Student: The target is thioredoxin from Amphimedon queenslandica: MFITARRDEYDIKDDADFKKRVLENKKPVVVDFHAVWCGPCRDLAPKLSKIVNSRDNKVDLAKVNIDHHQELAVNYGVAAVPTVMLMKDGKMITSFLGLISDKEIEDFVPKE

The starting antibody Fv, with heavy (HC) and light (LC) chains each numbered sequentially, is: VH: EVQLQESGPSLVKPSQTLSLTCSVTGDSITSGVWSWIRKFPGNKLEYMGYIDYDGYTYYHPSLKSRISITRDTSKNQHYLQLSSVTTEDTATYYCANKWDLYWGEGTLVTVSA VL: DIVLTQSPATLSVTPGDSVSLSCRASQSIYKYLHWYQQKSHESPRLLIKYANQLASGIPSRFSGSGSGTDFTLSINSVETEDFGMYFCQQSFGPLSTFGGGTKLEIK

Predicted starting complex, target first:
């Protein structure tokens, strides 16, 4: 039994990392803006991770801690957490705020 | 079983720095978020701040200029420093786990000339 | 900035009475409210977490209800060991706040 690291899910380290792994990514990227103090964020994270993992590496999950990356959060207009954005070709396509249903998350995350 | 124990001087003079240690057993401090909370005479409680699993801190605005929360992962301890204390800082100080909601036994610190 | 208001400040009862303690929040905190008991010279004892979940080892005579802004701790048939202070804590914001407490005392 092999233990494999997930390549489709990562914590954003800095602005350069966000540019490379989100803005310049050829795949759609689900961006989860979160904070360690945020209860709904803790409930949402495993749901997002599970669904993105089910996409067979066709979608990435990028996690942005807003307390560690305040300028990035401000630049994308993140006023509350959790805020989740679908990024494609360097552009924000759609987003949601707060904890939504499993079906709504499934519909939000691209299958291709 | 997770246990938290506060330690440090019980008497501090005005203008000095209050320094407390929280020793954690039964869990690693790098897997949790750790808080300092104090209870004043008269039973009022104040949440002072926390240190997260990456060492990032978040402080109560009224304390921001005087407070420091740090940790030593090799000793499984986290620390509170509160500078420039006055008699108004006399309180029972508790460390706590933010999400699992355990508290230490508390330690009374009296600030007196 | 999230204010928790507990009422009453003091509740005098006879063992065997059933009581309810109130905690009201200045804004919605959804389910992120917790209840504690603290007796003299003891650490806080978690009773109810996330509005209505009974903490491990807590007698079933304790229960919690509410969501949003209005929360209640209920004690069905108070026992002599239940006398002491009760307070609520919100964990919705980045910094918790606490209620002023309700003292449950023998009548």

Tutor: Every structure and binding effect here is computed, and however plausible, none is a measurement.

Student: What happens with alanine in place of both HC Tyr50 and HC Tyr56?

Tutor: That is a predicted loss, so the starting sequence remains the working design. In CDR-H2, Tyr50 lies against target Trp37 and Tyr56 against target His68. Alanine probably cannot fill the space either ring leaves, but the mutant has no reliable placement on the target to confirm that.

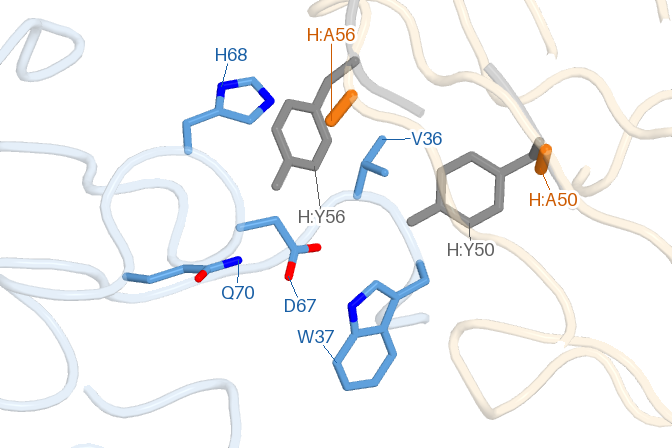
Alanine replaces HC Tyr50 and Tyr56, overlaid on the earlier pose near target Trp37 and His68, with old side chains gray, new ones orange and target residues blue. The close-ups each come from a single predicted structure, whose polar contacts are dashed; the discussion ignores those that don't recur across predictions.

Student: And lysine in place of HC Tyr50, with valine in place of LC Gly93?

Tutor: The modelled interaction gets much weaker, and neither is kept. The pose is again uncertain. Both original residues border target Trp37, Gly93 only lightly, so trading a ring for a charge could be costly, as could crowding the glycine's spot.

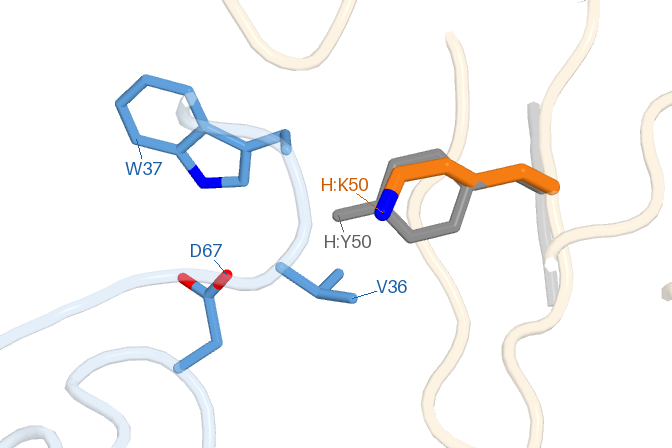
Lysine replaces HC Tyr50, overlaid on the earlier pose near target Val36, Trp37 and Asp67.

Student: How about asparagine in place of HC Asp54 and aspartate in place of HC Tyr56?

Tutor: This mutant is predicted to bind far more tightly and becomes the working design. Both old residues rest against target His68; neither new one holds a contact, and the antibody shifts. LC Tyr30 now meets target Leu97, while LC Tyr32 lies against target Val81 and hydrogen bonds to its backbone. HC Trp99 leaves target Trp37 and Cys38, and LC Lys31 loses its salt bridge to target Asp43. Releasing His68 may let the light chain settle onto a more rewarding, nonpolar patch.

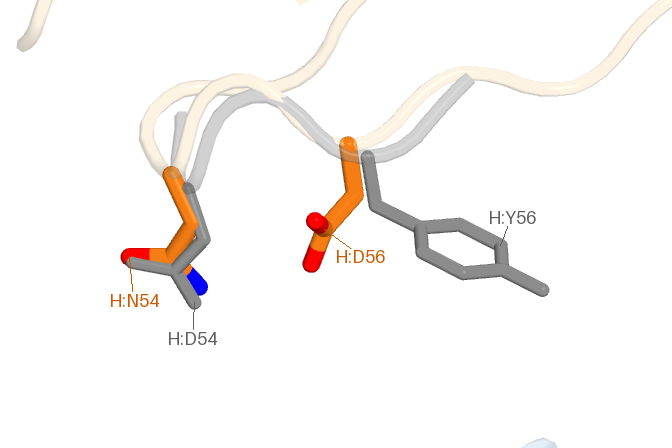
Asparagine replaces HC Asp54 and aspartate replaces HC Tyr56, with the old binder overlaid on the new pose.

Student: What about asparagine in place of HC Tyr58 and phenylalanine in place of LC Leu95?

Tutor: There is a predicted gain, and both are carried forward. Neither position, in CDR-H2 and CDR-L3 respectively, keeps hold of the target before or after, so the contacts don't explain it.

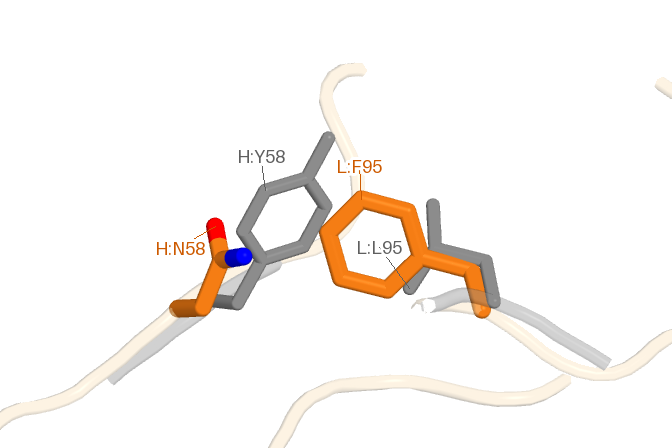
Asparagine replaces HC Tyr58 and phenylalanine replaces LC Leu95, with no target residue close enough to show.

Student: Suppose we put threonine in place of HC Trp99 and glycine in place of HC Asp100?

Tutor: That is expected to hurt badly, so both originals stay. In CDR-H3, Trp99 hydrogen bonds to the backbone of target Val36 and covers target Gly39 and Arg42, while Asp100 forms a salt bridge with that arginine. The mutant's pose is unreliable, but threonine lacks the broad ring and glycine lacks the charge.

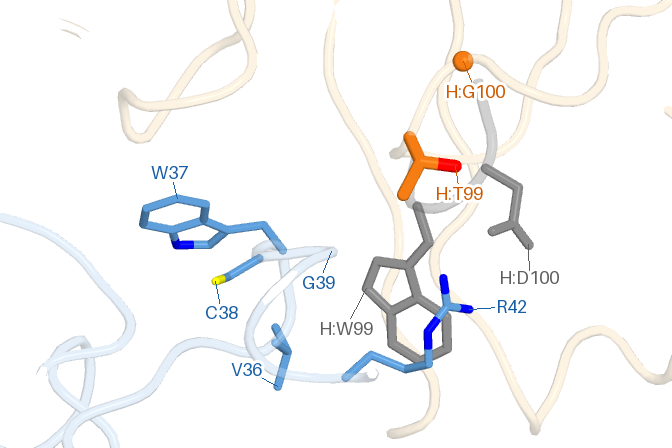
Threonine replaces HC Trp99 and glycine replaces HC Asp100, overlaid on the earlier pose near target Val36, Gly39 and Arg42.

Student: Then methionine in place of HC Val33, and tryptophan in place of HC Asp100?

Tutor: A large predicted loss rules this pair out, and no dependable pose emerges. Val33, in CDR-H1, only grazes target Val36, and a longer chain may not fit. Tryptophan, like glycine, cannot pair with the charge of target Arg42, though neither mutant tests that alone.

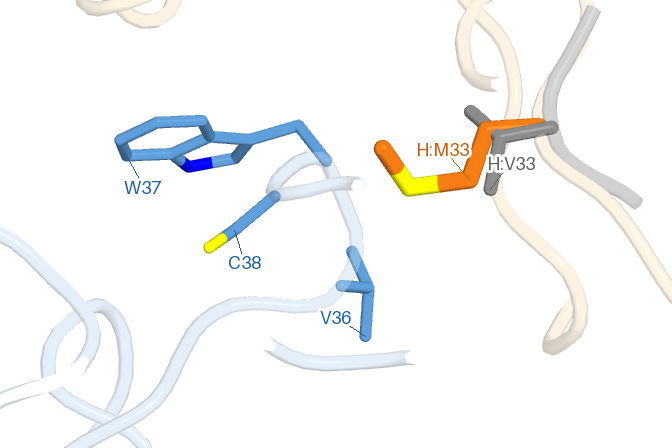
Methionine replaces HC Val33, overlaid on the earlier pose near target Val36, Trp37 and Cys38.

Student: What does aspartate in place of HC Gly32 do, alongside glutamate in place of LC Ser91?

Tutor: The mutant is predicted to bind far more weakly and is set aside. The contacts don't show why: position 32 stays off the target, and position 91 brushes target Trp37 either way. Perhaps the new charges sit poorly within the loops.

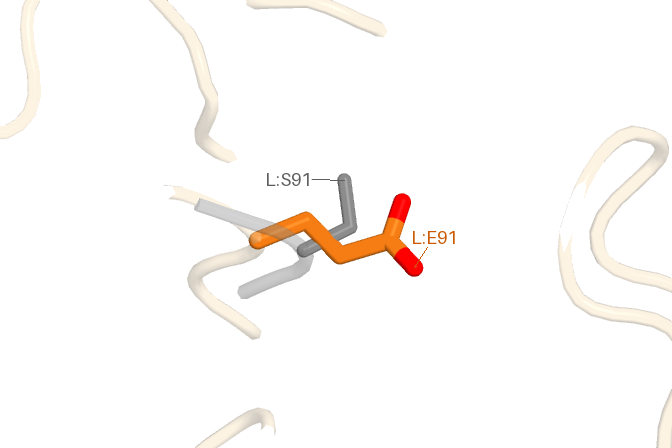
Glutamate replaces LC Ser91, with no target residue close enough to show.

Student: How do methionine in place of HC Lys98 and alanine in place of LC Phe92 fare?

Tutor: They are expected to help, and both join the working design. Methionine lies against target Trp37 as lysine does, but without a charge. In CDR-L3, phenylalanine's contact with target Ala80 gives way to alanine's faint one with Trp37, and HC Tyr50 gains target Val36. Losing the bulky ring may allow a snugger fit, but this mutant cannot separate the two effects.

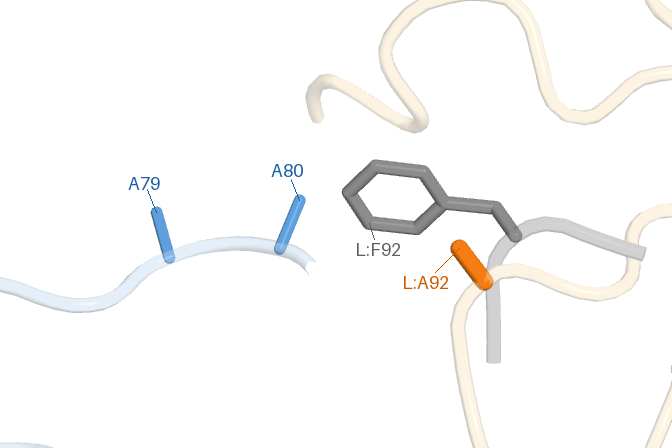
Alanine replaces LC Phe92 near target Ala79 and Ala80.

Student: And aspartate in place of LC Asn52, with glutamate in place of LC Gln53?

Tutor: Predicted binding is essentially unchanged, as is the working design. These CDR-L2 positions make no lasting contact in either form, which probably explains why the added charge is tolerated.

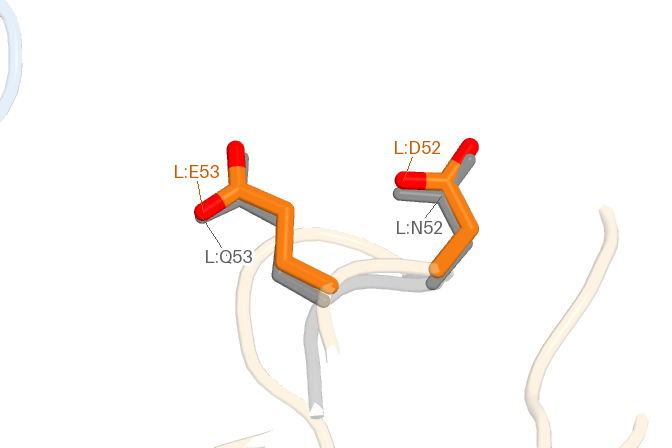
Aspartate replaces LC Asn52 and glutamate replaces LC Gln53, with no target residue close enough to show.

Student: What if lysine goes back in place of HC Met98, with valine in place of LC Ala55?

Tutor: The modelled interaction holds about level, and we don't adopt them. Position 55 stays clear of the target, and both lysine and methionine reach target Trp37, presumably through their long nonpolar stretches. This hints that the earlier gain owes more to LC Ala92.

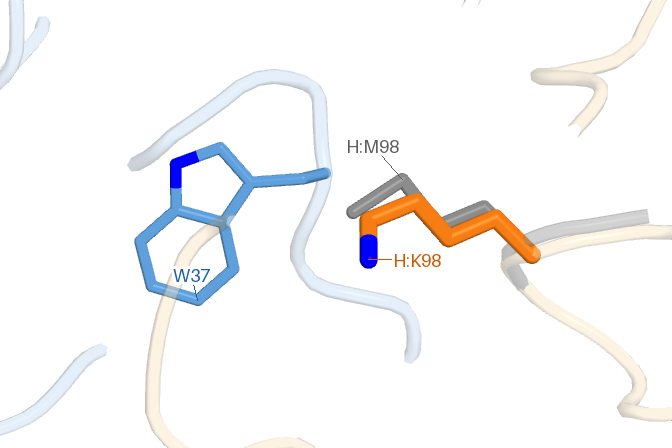
Lysine replaces HC Met98 beside target Trp37.

Student: What about lysine in place of LC Tyr32 and serine in place of LC Ala92?

Tutor: The predicted loss is large, so neither is retained. In CDR-L1, lysine preserves the hydrogen bond to the backbone of target Val81 but loses tyrosine's close fit against Val81 and target Pro40. Serine skims target Trp37 just as alanine does, making the missing ring the likelier cause.

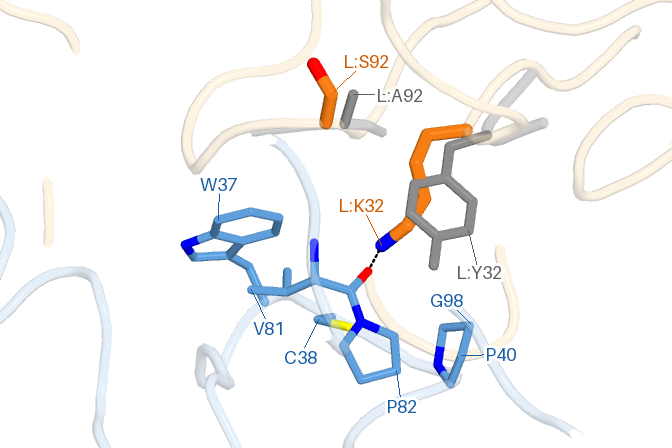
Lysine replaces LC Tyr32 and serine replaces LC Ala92, near target Trp37, Pro40 and Val81.

Student: And serine in place of LC Ala92 again, now with valine in place of LC Ala55?

Tutor: No real change is predicted, and the working design stands. Valine makes no steady contact, and serine keeps the light touch on target Trp37. Since serine is tolerated here, the previous loss points to the lysine at LC position 32.

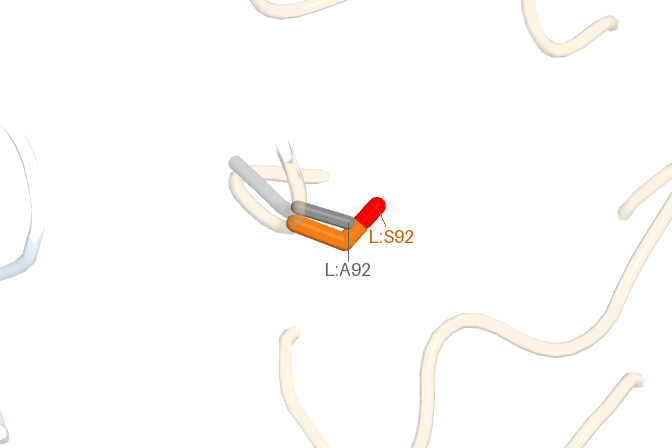
Serine replaces LC Ala92, with no target residue close enough to show.

Student: What follows from glutamine in place of LC Tyr50 and serine in place of LC Pro94?

Tutor: The modelled interaction weakens sharply, and the pair is dropped. Glutamine loses tyrosine's contact with target Pro40. Proline sits against target Trp37, whereas serine merely brushes it and target Asp67. The pose moves: HC Val33 gains target Val36 and HC Tyr50 hydrogen bonds to Asp67, but HC Trp99 leaves target Gly39, LC Tyr30 leaves target Leu97, and the salt bridge to target Arg42 breaks. The two rings may help seat the whole antibody.

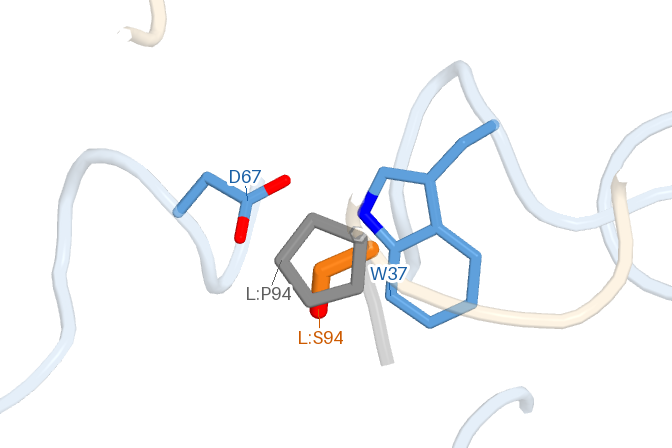
Serine replaces LC Pro94 near target Trp37 and Asp67.

Student: How about glycine in place of HC Leu101 and proline in place of LC Tyr32?

Tutor: They are expected to hurt severely and go no further. Proline loses all of tyrosine's hold on target Pro40 and Val81, including the hydrogen bond, and a new contact between HC Val33 and target Val36 apparently cannot compensate. Position 101 is off the target in both forms, though glycine might loosen CDR-H3.

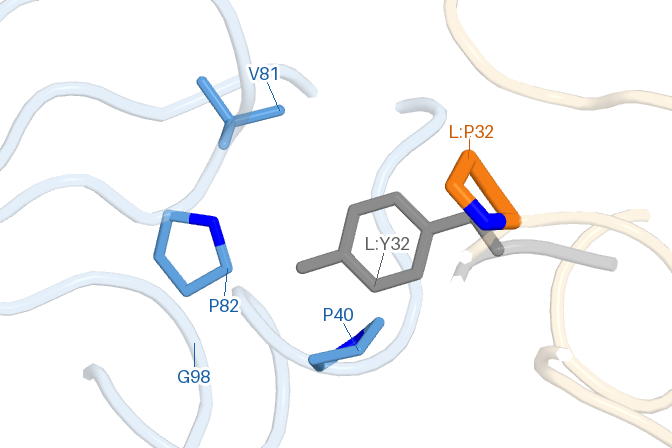
Proline replaces LC Tyr32 near target Pro40, Val81 and Pro82.

Student: And aspartate in place of LC Tyr30, with methionine in place of LC Tyr32?

Tutor: This mutant is predicted to bind more weakly, so the tyrosines stay. Tyr30 rests on target Leu97, while aspartate only grazes it and target Ala80; a short, charged side chain is a poor match for such greasy neighbours. Methionine keeps target Pro40 but loses Val81 and the hydrogen bond. That remaining nonpolar contact may soften the loss.

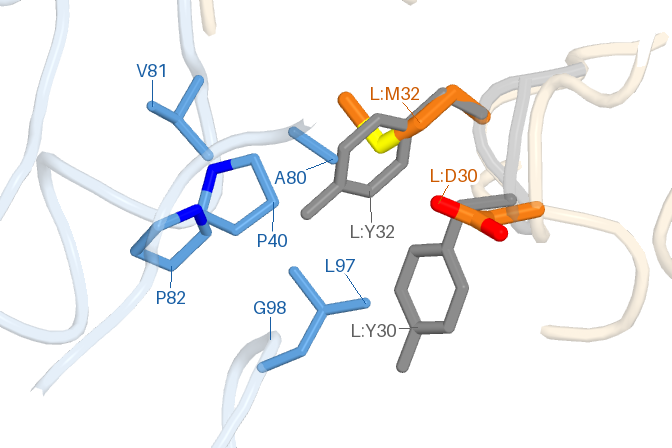
Methionine replaces LC Tyr32 and aspartate replaces LC Tyr30, near target Pro40, Val81 and Leu97.

Student: What of alanine in place of HC Asp52 and asparagine in place of LC Gly93?

Tutor: Predicted binding stays about the same, and the working design is unaltered. Alanine has less contact with target Val36 than aspartate, and HC Tyr50 loses that valine, but HC Val33 picks it up, perhaps evening things out. Asparagine skims target Trp37 as glycine does, so glycine seems not to be essential.

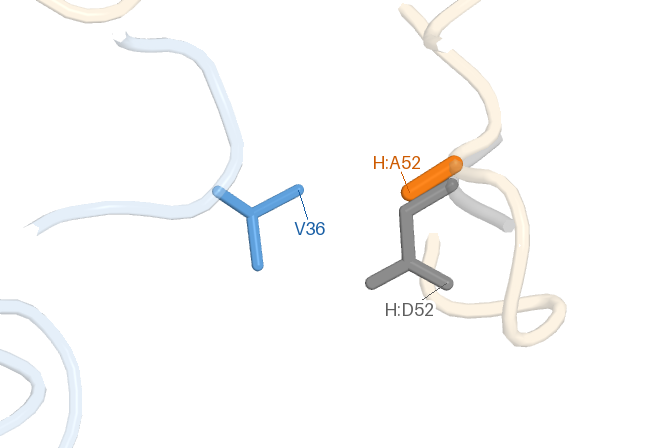
Alanine replaces HC Asp52 near target Val36.

Student: What happens with threonine in place of HC Tyr50 and asparagine in place of LC Tyr32?

Tutor: A steep predicted loss means we keep neither. Threonine gives up target Val36 and Trp37, while asparagine retains only the hydrogen bond to target Val81. In the shifted pose, HC Val33, Asn58 and Trp99 gain target Val36, Asp67 and Trp37, respectively. However, Trp99 leaves target Gly39, LC Pro94 leaves Trp37, and the salt bridge to target Arg42 disappears. Small polar groups apparently cannot stand in for these rings.

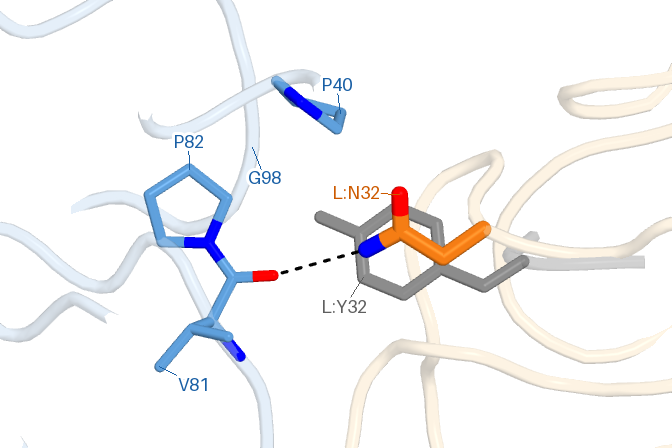
Asparagine replaces LC Tyr32 near target Pro40, Val81 and Pro82.

Student: And phenylalanine in place of HC Asp52, with methionine in place of LC Gly93?

Tutor: Predicted binding is far weaker, with no trustworthy pose, and both are discarded. The originals adjoin target Val36 and Trp37, respectively. Since alanine and asparagine are tolerated at these positions, the larger side chains may crowd the interface, though either could be responsible.

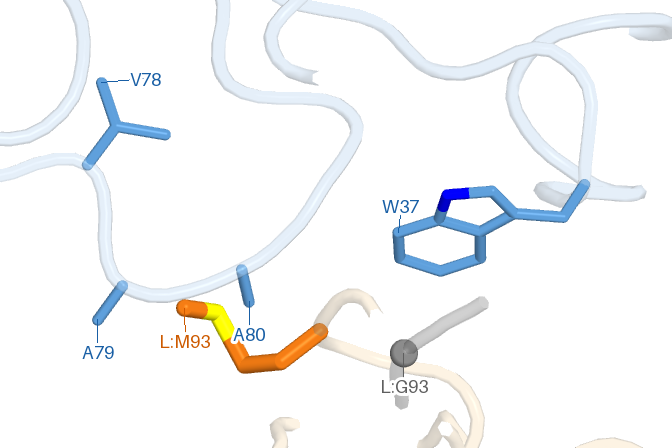
Methionine replaces LC Gly93, overlaid on the earlier pose near target Trp37, Ala79 and Ala80.

Student: Which design comes out best overall?

Tutor: The one with HC Asn54, Asp56, Asn58 and Met98, plus LC Ala92 and Phe95. It has a confidently modelled interface and is predicted to bind far more tightly than the start: VH: EVQLQESGPSLVKPSQTLSLTCSVTGDSITSGVWSWIRKFPGNKLEYMGYIDYNGDTNYHPSLKSRISITRDTSKNQHYLQLSSVTTEDTATYYCANMWDLYWGEGTLVTVSA VL: DIVLTQSPATLSVTPGDSVSLSCRASQSIYKYLHWYQQKSHESPRLLIKYANQLASGIPSRFSGSGSGTDFTLSINSVETEDFGMYFCQQSAGPFSTFGGGTKLEIK

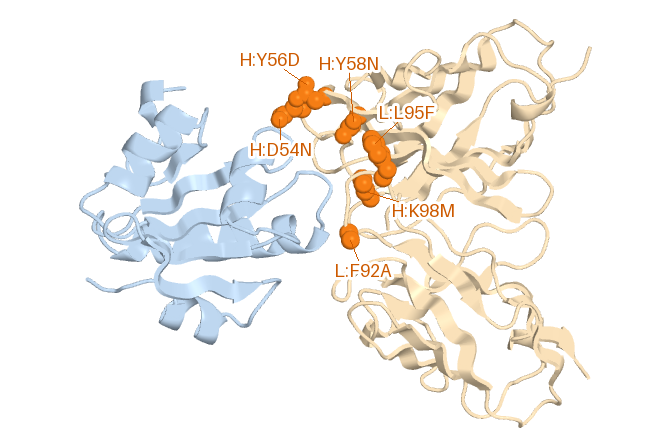
The whole final complex shows the target in pale blue, the binder in pale orange and side chains differing from the start as orange spheres.

Student: So what does this target want from a binder?

Tutor: The predictions favor rings and nonpolar surfaces around target Val36, Trp37 and Pro40, extending to Val81 and Leu97. HC Tyr50 and LC Pro94 meet Trp37, along with a long side chain at HC 98, either methionine or lysine. HC Tyr50, Asp52 and Tyr53 surround Val36. HC Trp99 bonds to Val36's backbone and covers Gly39 and Arg42, whose charge HC Asp100 complements. LC Tyr50 and Tyr32 cover Pro40, and LC Tyr30 reaches Leu97. Tyr32 also supplies both packing and a backbone hydrogen bond at Val81, where the bond alone appears insufficient.

They also favor a small residue at LC 92, and HC Asn54 with Asp56 over the pair that holds target His68. With the caution that replacements come in pairs, they argue against shrinking or charging the contacting rings, removing the acid at HC 100, adding bulk at HC 33, HC 52 or LC 93, and placing acids at HC 32 and LC 91 together.